# Substitutions in a minibinder against a YybH family protein

The target is a YybH family protein from Bacteroidota.

Target sequence: MKKLFTLVFLLGMASTLKAQQLPARDSLLLHGMIADWNRAWEVKDHALAARWYSRDAHFTNAFGDKRLGQAQIEALLQEVFALPFVMAGKSETTEHRYQVLSSTQVIVHTAVTRKGQQLPDGSVLPDRRTTHLRVFQKEKEGWRIKAHLISDARDKQTAKH

Starting binder: MKKKVKDLTRKEVKALMLKLFPQISKSRIESIIKNNSLKTSRMHLLGFAFQYGISPFKIGELL

Modelled complex:
Amino acid sequence: MKKLFTLVFLLGMASTLKAQQLPARDSLLLHGMIADWNRAWEVKDHALAARWYSRDAHFTNAFGDKRLGQAQIEALLQEVFALPFVMAGKSETTEHRYQVLSSTQVIVHTAVTRKGQQLPDGSVLPDRRTTHLRVFQKEKEGWRIKAHLISDARDKQTAKH
Amino acid sequence: MKKKVKDLTRKEVKALMLKLFPQISKSRIESIIKNNSLKTSRMHLLGFAFQYGISPFKIGELL
Repeated sequence: MKKLFTLVFLLGMASTLKAQQLPARDSLLLHGMIADWNRAWEVKDHALAARWYSRDAHFTNAFGDKRLGQAQIEALLQEVFALPFVMAGKSETTEHRYQVLSSTQVIVHTAVTRKGQQLPDGSVLPDRRTTHLRVFQKEKEGWRIKAHLISDARDKQTAKH
Repeated sequence: MKKKVKDLTRKEVKALMLKLFPQISKSRIESIIKNNSLKTSRMHLLGFAFQYGISPFKIGELL
């Protein structure tokens, strides 16, 4: 009786310790797709910024603006890239966290800090901290971004006199 | 119809700034409107929207 319970317990623990791993090649591809987004922001290339979205991707920006499909996402990014007070400064990705759901579905969380954004009068805004959640789906032609949400972690600004 | 920022008049830009940004003094808003072209004043409206968490792409709808 006790030996049988011990064996079942050990087998159950072994089963729960199994973890999915993303192949190194796929990890590099997903990292490269995120790097293309970051480079697109540095050079204001809206086509590059939208390159890896699936045709039916869902995008939500930090203000709750929603776009459906790669073409609408690209059009929004083109408008964003025309805003010099947003595009000022530099971004740094400070964290990548992968959550492997299956061999064909991966969630990637990234933390991004952008420093040196400005109002139109040139006054510098506080550091903007965002978290990006991207859902990657392996499609017939390769990995694509199926969903992308940006959460803005900035402190609320209050009026000061 | 939803009004886009590029179609706002100077009076409408001022009205939105006063309505949506009580944290910005009335004298600063009036100075911006007085001392800038309409195009530049619209850009200031977008900048305040961005700073205070209102979508720059929907702010004209709040008129």

All structures and binding outcomes here are computed predictions, not laboratory measurements.

## Trial 1: F50Q+G53V+I54P

Q: Binder Phe50 sits among target Phe63, Phe85, Val86, Gln117, Leu125 and Arg128, while binder loop residues Gly53 and Ile54 graze Phe63. What does F50Q+G53V+I54P do?

A: It is predicted to diminish binding sharply, leaving no reliable bound arrangement. Glutamine probably suits this largely hydrophobic patch poorly, though valine and proline could also distort the loop. The starting binder remains the parent sequence.

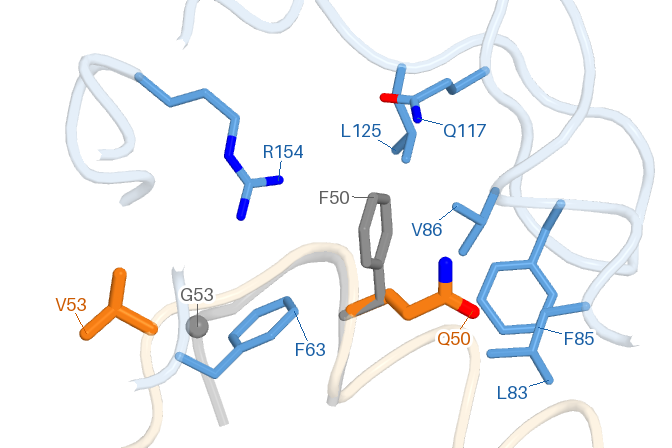
F50Q and G53V laid onto the earlier pose near target Phe63, Phe85 and Val86, with old side chains gray, new ones orange and target residues blue. These views use one predicted model apiece and draw its polar contacts as dashes; the text counts only contacts that most of the models share.

## Trial 2: H44F+G47A+K58R

Q: In the binder's third helix, His44 touches target Pro120 and Gly47 brushes target Phe85, Leu119 and Pro120. Binder Lys58 forms a salt bridge with target Asp65. How does H44F+G47A+K58R fare?

A: It is predicted to boost binding and becomes the parent sequence. Phe44 meets target Leu119, Pro120 and Asp121, Ala47 rests on Phe85, and Arg58 keeps the salt bridge. Added nonpolar contact and a steadier helix may outweigh losses elsewhere, including binder Arg28's salt bridge to Asp121, but no single substitution can be credited.

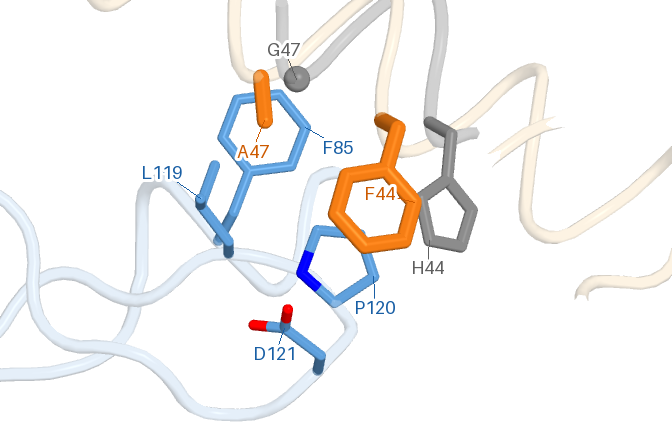
H44F and G47A beside target Phe85, Leu119, Pro120 and Asp121.

## Trial 3: Q51F+I54G+E61K

Q: Binder Gln51 touches target Leu125 and makes a backbone hydrogen bond to target Arg154. In the binder's loop, Ile54 skims target Phe63 and Glu61 has no lasting contact. What follows from Q51F+I54G+E61K?

A: The variant is predicted to bind more weakly and is dropped. Phe51 keeps both interactions and adds target Phe85 and Gln117, so the contacts do not explain the loss. Glycine may make the loop too flexible.

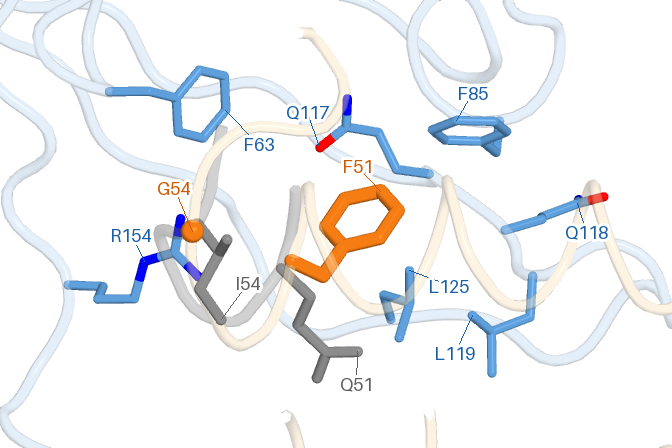
Q51F and I54G near target Phe63, Phe85, Leu125 and Arg154.

## Trial 4: Q51A+P56E

Q: Binder Gln51 lies against target Leu125, and binder Pro56 against target Phe63. What happens with Q51A+P56E?

A: Predicted binding is much weaker, with no dependable placement of the binder, so the parent sequence stays. Alanine may fall short of Leu125, while glutamate puts a charge where proline meets an aromatic ring.

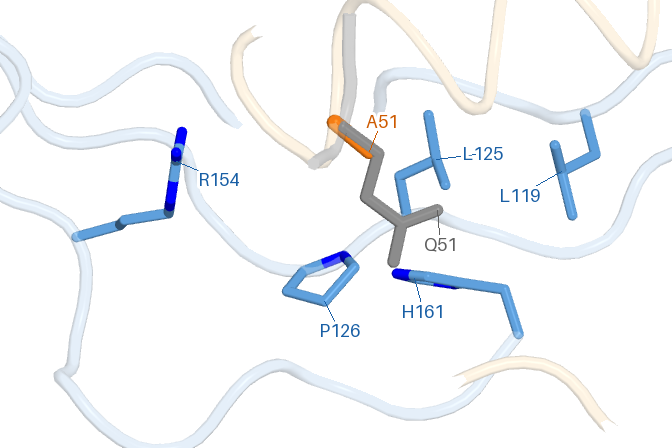
Q51A near target Leu125, Pro126 and Arg154.

## Trial 5: P56V+F57I

Q: In the binder's loop, Pro56 contacts target Phe63, and Phe57 covers target Leu76, Glu79, Val80 and Leu83. How does P56V+F57I compare?

A: The pair is predicted to diminish binding and is set aside. Val56 trades Phe63 for target Leu83 and Val86, and Ile57 retains only Leu76 and Glu79. Both are still hydrophobic, which suggests that shape matters here too.

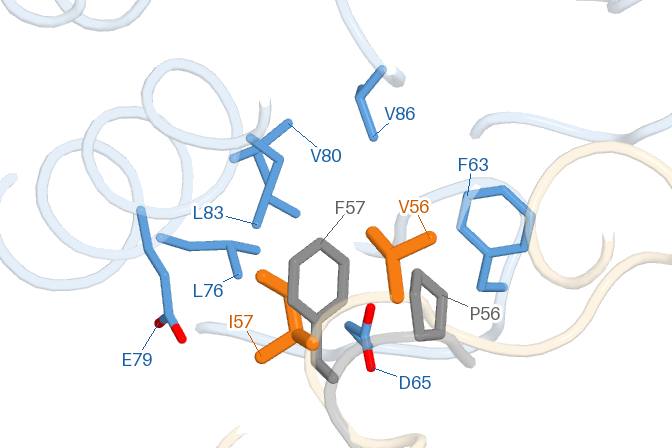
P56V and F57I among target Phe63, Leu76, Glu79, Val80 and Leu83.

## Trial 6: R28Y+F44Y+F57Y

Q: Arg28, in the binder's second helix, grazes target Leu119, Asp121 and Ser123. Binder Phe44 covers target Leu119 through Asp121, and binder Phe57 lies on the target helix bearing Val80. What does R28Y+F44Y+F57Y do?

A: This design is predicted to bind far more weakly and is not kept. Tyr28 makes only faint contact, Tyr44 loses Asp121, and Tyr57 exchanges target Leu83 for Phe63 and Asp65. Burying a hydroxyl group may be costly, although the responsible position is unclear.

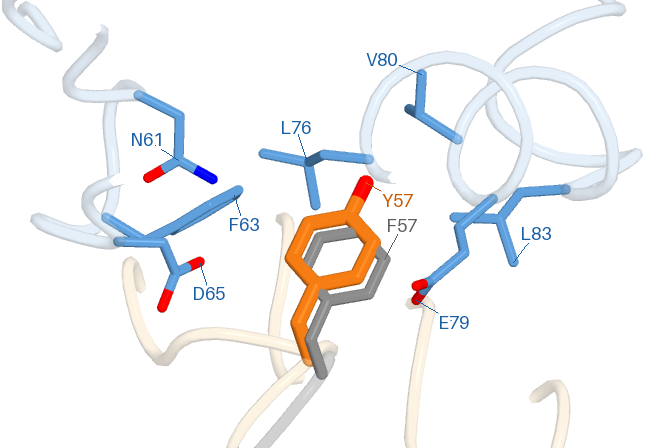
F57Y among target Phe63, Asp65, Leu76, Val80 and Leu83.

## Trial 7: A47L+Y52E

Q: On the binder's third helix, Ala47 touches target Phe85, and Tyr52 just reaches target Arg154. What is the effect of A47L+Y52E?

A: It is predicted to diminish binding greatly, and the parent sequence stands. Leu47 adds target Leu119 and Pro120, while Glu52 still only brushes Arg154. Binder Met43 loses Phe85 and binder Phe50 loses target Val86, so the bulkier leucine may push the helix out of place.

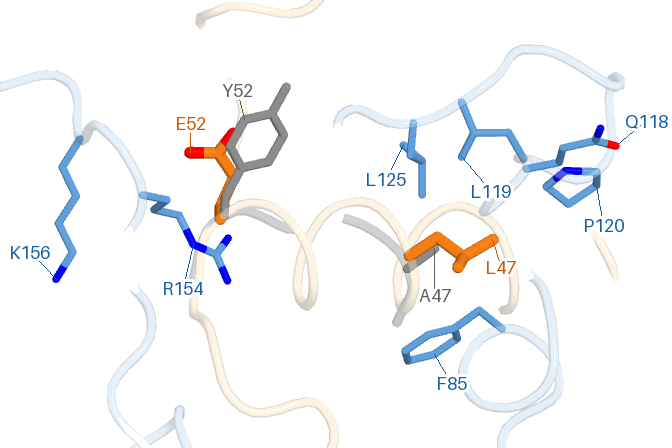
A47L and Y52E near target Phe85, Leu119, Pro120 and Arg154.

## Trial 8: A47Y+P56N+E61D

Q: The binder's Ala47 and Pro56 rest on target Phe85 and Phe63 respectively, and its Glu61 has no steady partner on the target. How does A47Y+P56N+E61D fare?

A: The variant is predicted to bind much more weakly and is discarded. No trustworthy complex emerges. Tyrosine may crowd the helix face, and polar asparagine may be a poor replacement for proline's ring.

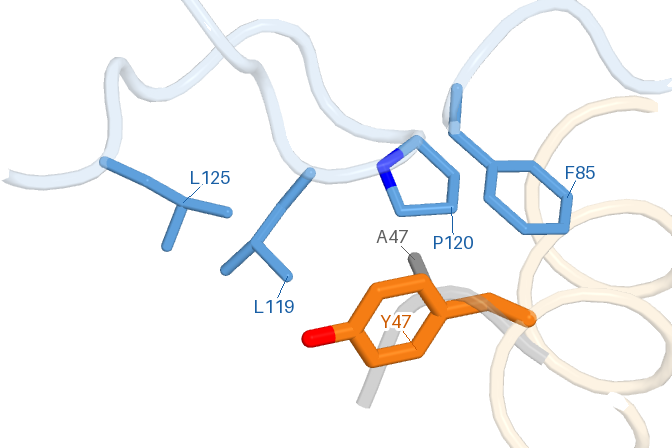
A47Y beside target Phe85, Leu119 and Pro120.

## Trial 9: F50A+S55D

Q: Binder Phe50 nestles among target Phe63, Phe85, Val86 and Arg128. Binder Ser55 touches Phe63 and hydrogen-bonds to target Asp65. What comes of F50A+S55D?

A: Predicted binding falls steeply, with no settled binding position, and neither substitution is retained. Alanine probably leaves a hydrophobic gap, and aspartate may repel Asp65. Either could account for the loss.

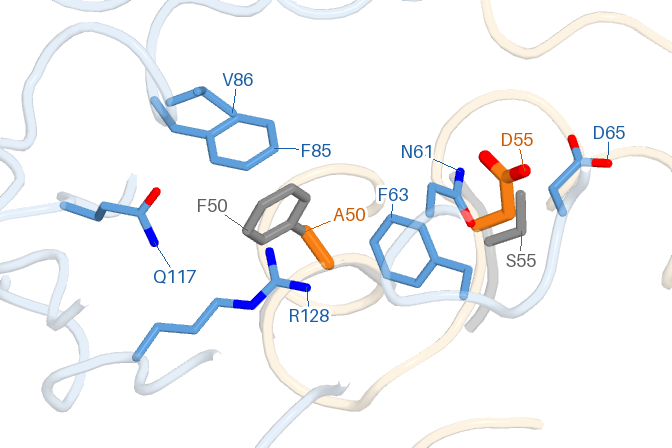
F50A and S55D near target Phe63, Asp65, Phe85 and Val86.

## Trial 10: L46K+Q51R

Q: Binder Leu46 leans on target Phe85, while binder Gln51 contacts target Leu125 and Arg154. What does L46K+Q51R do on this helix?

A: The design is predicted to bind more tightly and becomes the parent sequence. Lys46 still meets Phe85, presumably through its hydrocarbon stem. Arg51 keeps both contacts and adds target Pro126, despite lying near the like-charged Arg154. Binder Phe50 regains target Gln117 and Leu125, and binder Ala47 gains target Pro120, suggesting that the pair seats the helix better.

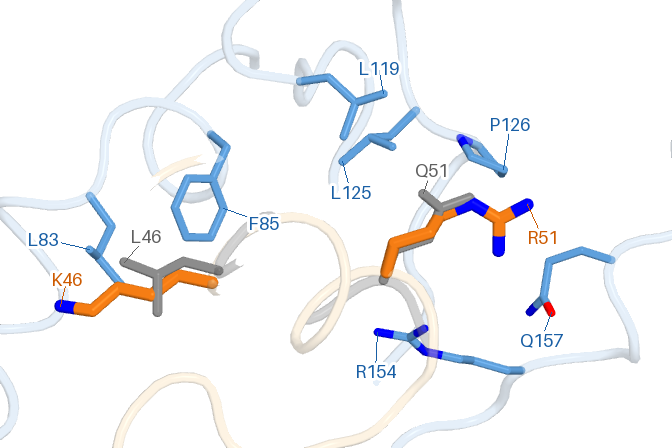
L46K and Q51R near target Phe85, Leu125, Pro126 and Arg154.

## Trial 11: R51H

Q: Binder Arg51 lies along target Leu125 and Pro126, close to the positive charge of target Arg154. How does R51H compare?

A: It is predicted to diminish binding, so arginine stays. His51 adds target Arg128 and a hydrogen bond to the Pro126 backbone. However, binder Ala47 loses target Pro120, and binder Phe50 loses Leu125 and a backbone hydrogen bond to Arg154. The neighbors' losses may outweigh the local gains.

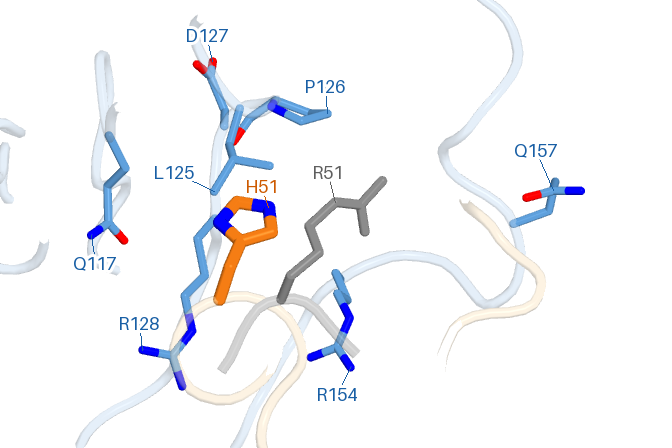
R51H beside target Leu125, Pro126, Arg128 and Arg154.

## Trial 12: S55T

Q: Ser55, in the binder's loop, sits against target Phe63 and hydrogen-bonds to target Asp65. What happens with S55T?

A: This variant is predicted to bind far more weakly, cannot be placed reliably and is dropped. Threonine keeps the hydroxyl, so its extra methyl group probably clashes or alters the loop's shape.

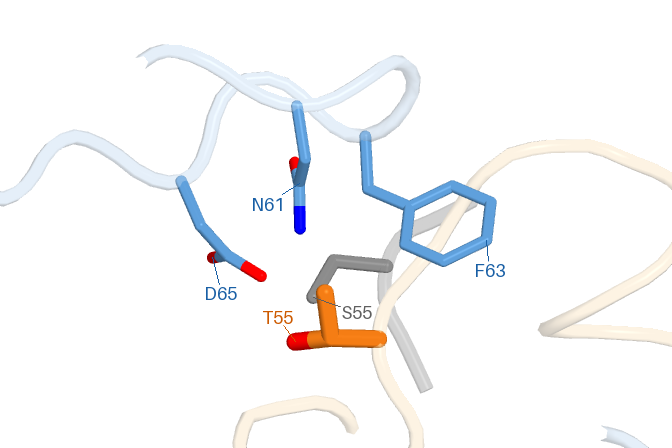
S55T beside target Asn61, Phe63 and Asp65.

## Trial 13: T40E

Q: Thr40, in the binder's third helix, has no persistent contact with the target. What is the effect of T40E?

A: It is predicted to boost binding and joins the parent sequence. Glu40 only grazes target Pro120, so contacts do not explain the gain. Glutamate generally suits helices better than threonine does, which may help.

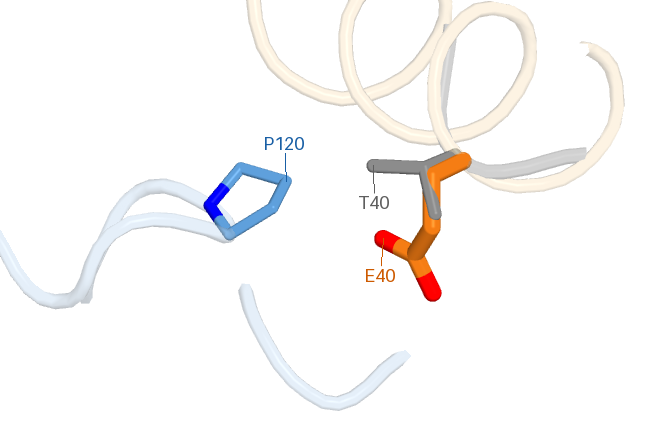
T40E near target Pro120.

## Trial 14: P56I

Q: Binder Pro56 rests against the ring of target Phe63. How does P56I fare?

A: The design is predicted to bind more weakly, and proline is kept. Ile56 meets target Leu83 instead, while binder Ser55 loses Phe63 and binder Phe57 swaps Leu83 for target Asp65. Valine shifts similarly in trial 5, suggesting that proline holds the loop in position.

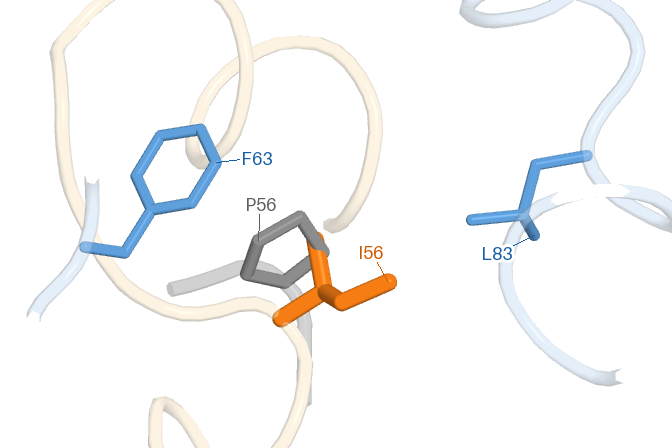
P56I with target Phe63 and Leu83.

## Trial 15: F50W

Q: Binder Phe50 contacts target Phe63, Phe85, Val86, Gln117, Leu125 and Arg128. What does F50W do?

A: Predicted binding is about the same, and the parent sequence is unchanged. Trp50 gains target Val80 but gives up Gln117 and Leu125. The site seems to accept a larger aromatic ring without rewarding it.

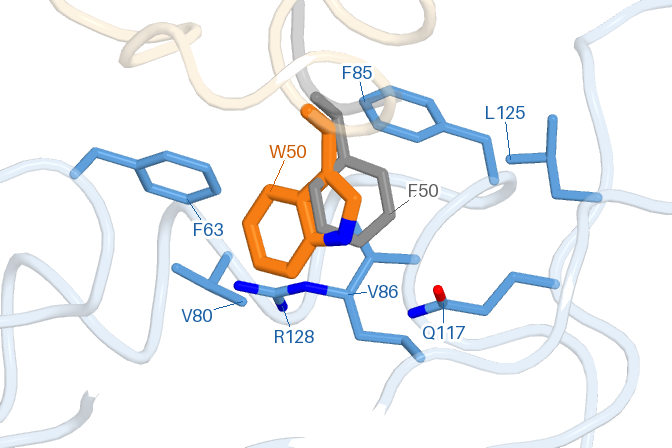
F50W among target Phe63, Val80, Phe85, Val86 and Arg128.

## Trial 16: R51L+I54L+P56K

Q: Binder Arg51 touches target Leu125, and target Phe63 meets binder Pro56 and, faintly, Ile54. What follows from R51L+I54L+P56K?

A: The combination is predicted to diminish binding severely and is not adopted. No credible bound arrangement remains. Losing proline probably contributes, given trial 14, but the three effects cannot be separated.

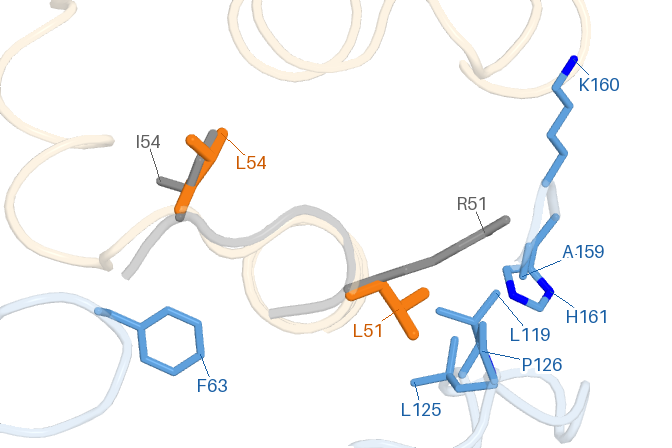
R51L and I54L laid onto the earlier pose near target Phe63, Leu119 and Leu125.

## The resulting design

The best design carries T40E+H44F+L46K+G47A+Q51R+K58R. It is predicted to bind far more tightly than the starting binder, with a confidently modelled interface.

Final sequence: MKKKVKDLTRKEVKALMLKLFPQISKSRIESIIKNNSLKESRMFLKAFAFRYGISPFRIGELL

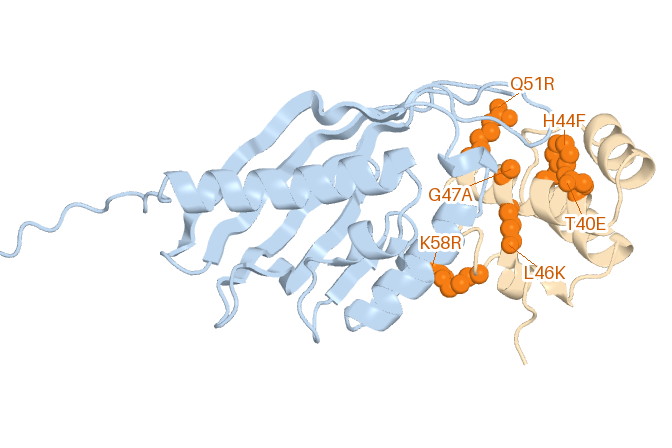
The final complex, with the target pale blue, the binder pale orange and the side chains that differ from the start as orange spheres.

## What this target wants from a binder

The predictions favor two aromatic anchors on the binder. Position 50 takes phenylalanine or tryptophan against target Phe63, Phe85 and Val86, and Phe57 covers target Leu76, Val80 and Leu83. Between them, the binder's small Ser55 and rigid Pro56 fit against Phe63, while Ser55 and a positive side chain at 58 engage target Asp65.

Along the binder's helix, the favored set is Met43, Phe44, Lys46 and a small Ala47 facing target Phe85 and Pro120, with Arg51 reaching target Leu125. Several of these arrive together, so their separate worth is uncertain. Glutamate at binder position 40 improves predicted binding despite scant contact.

The predictions argue against threonine at binder position 55, histidine at 51 and replacing Pro56. Less certainly, because the evidence comes from combined substitutions, they disfavor bulk at 47, a nonaromatic residue at 50, and isoleucine or tyrosine at 57. Extra contacts at one position do not reliably boost predicted binding, especially when neighboring residues lose theirs.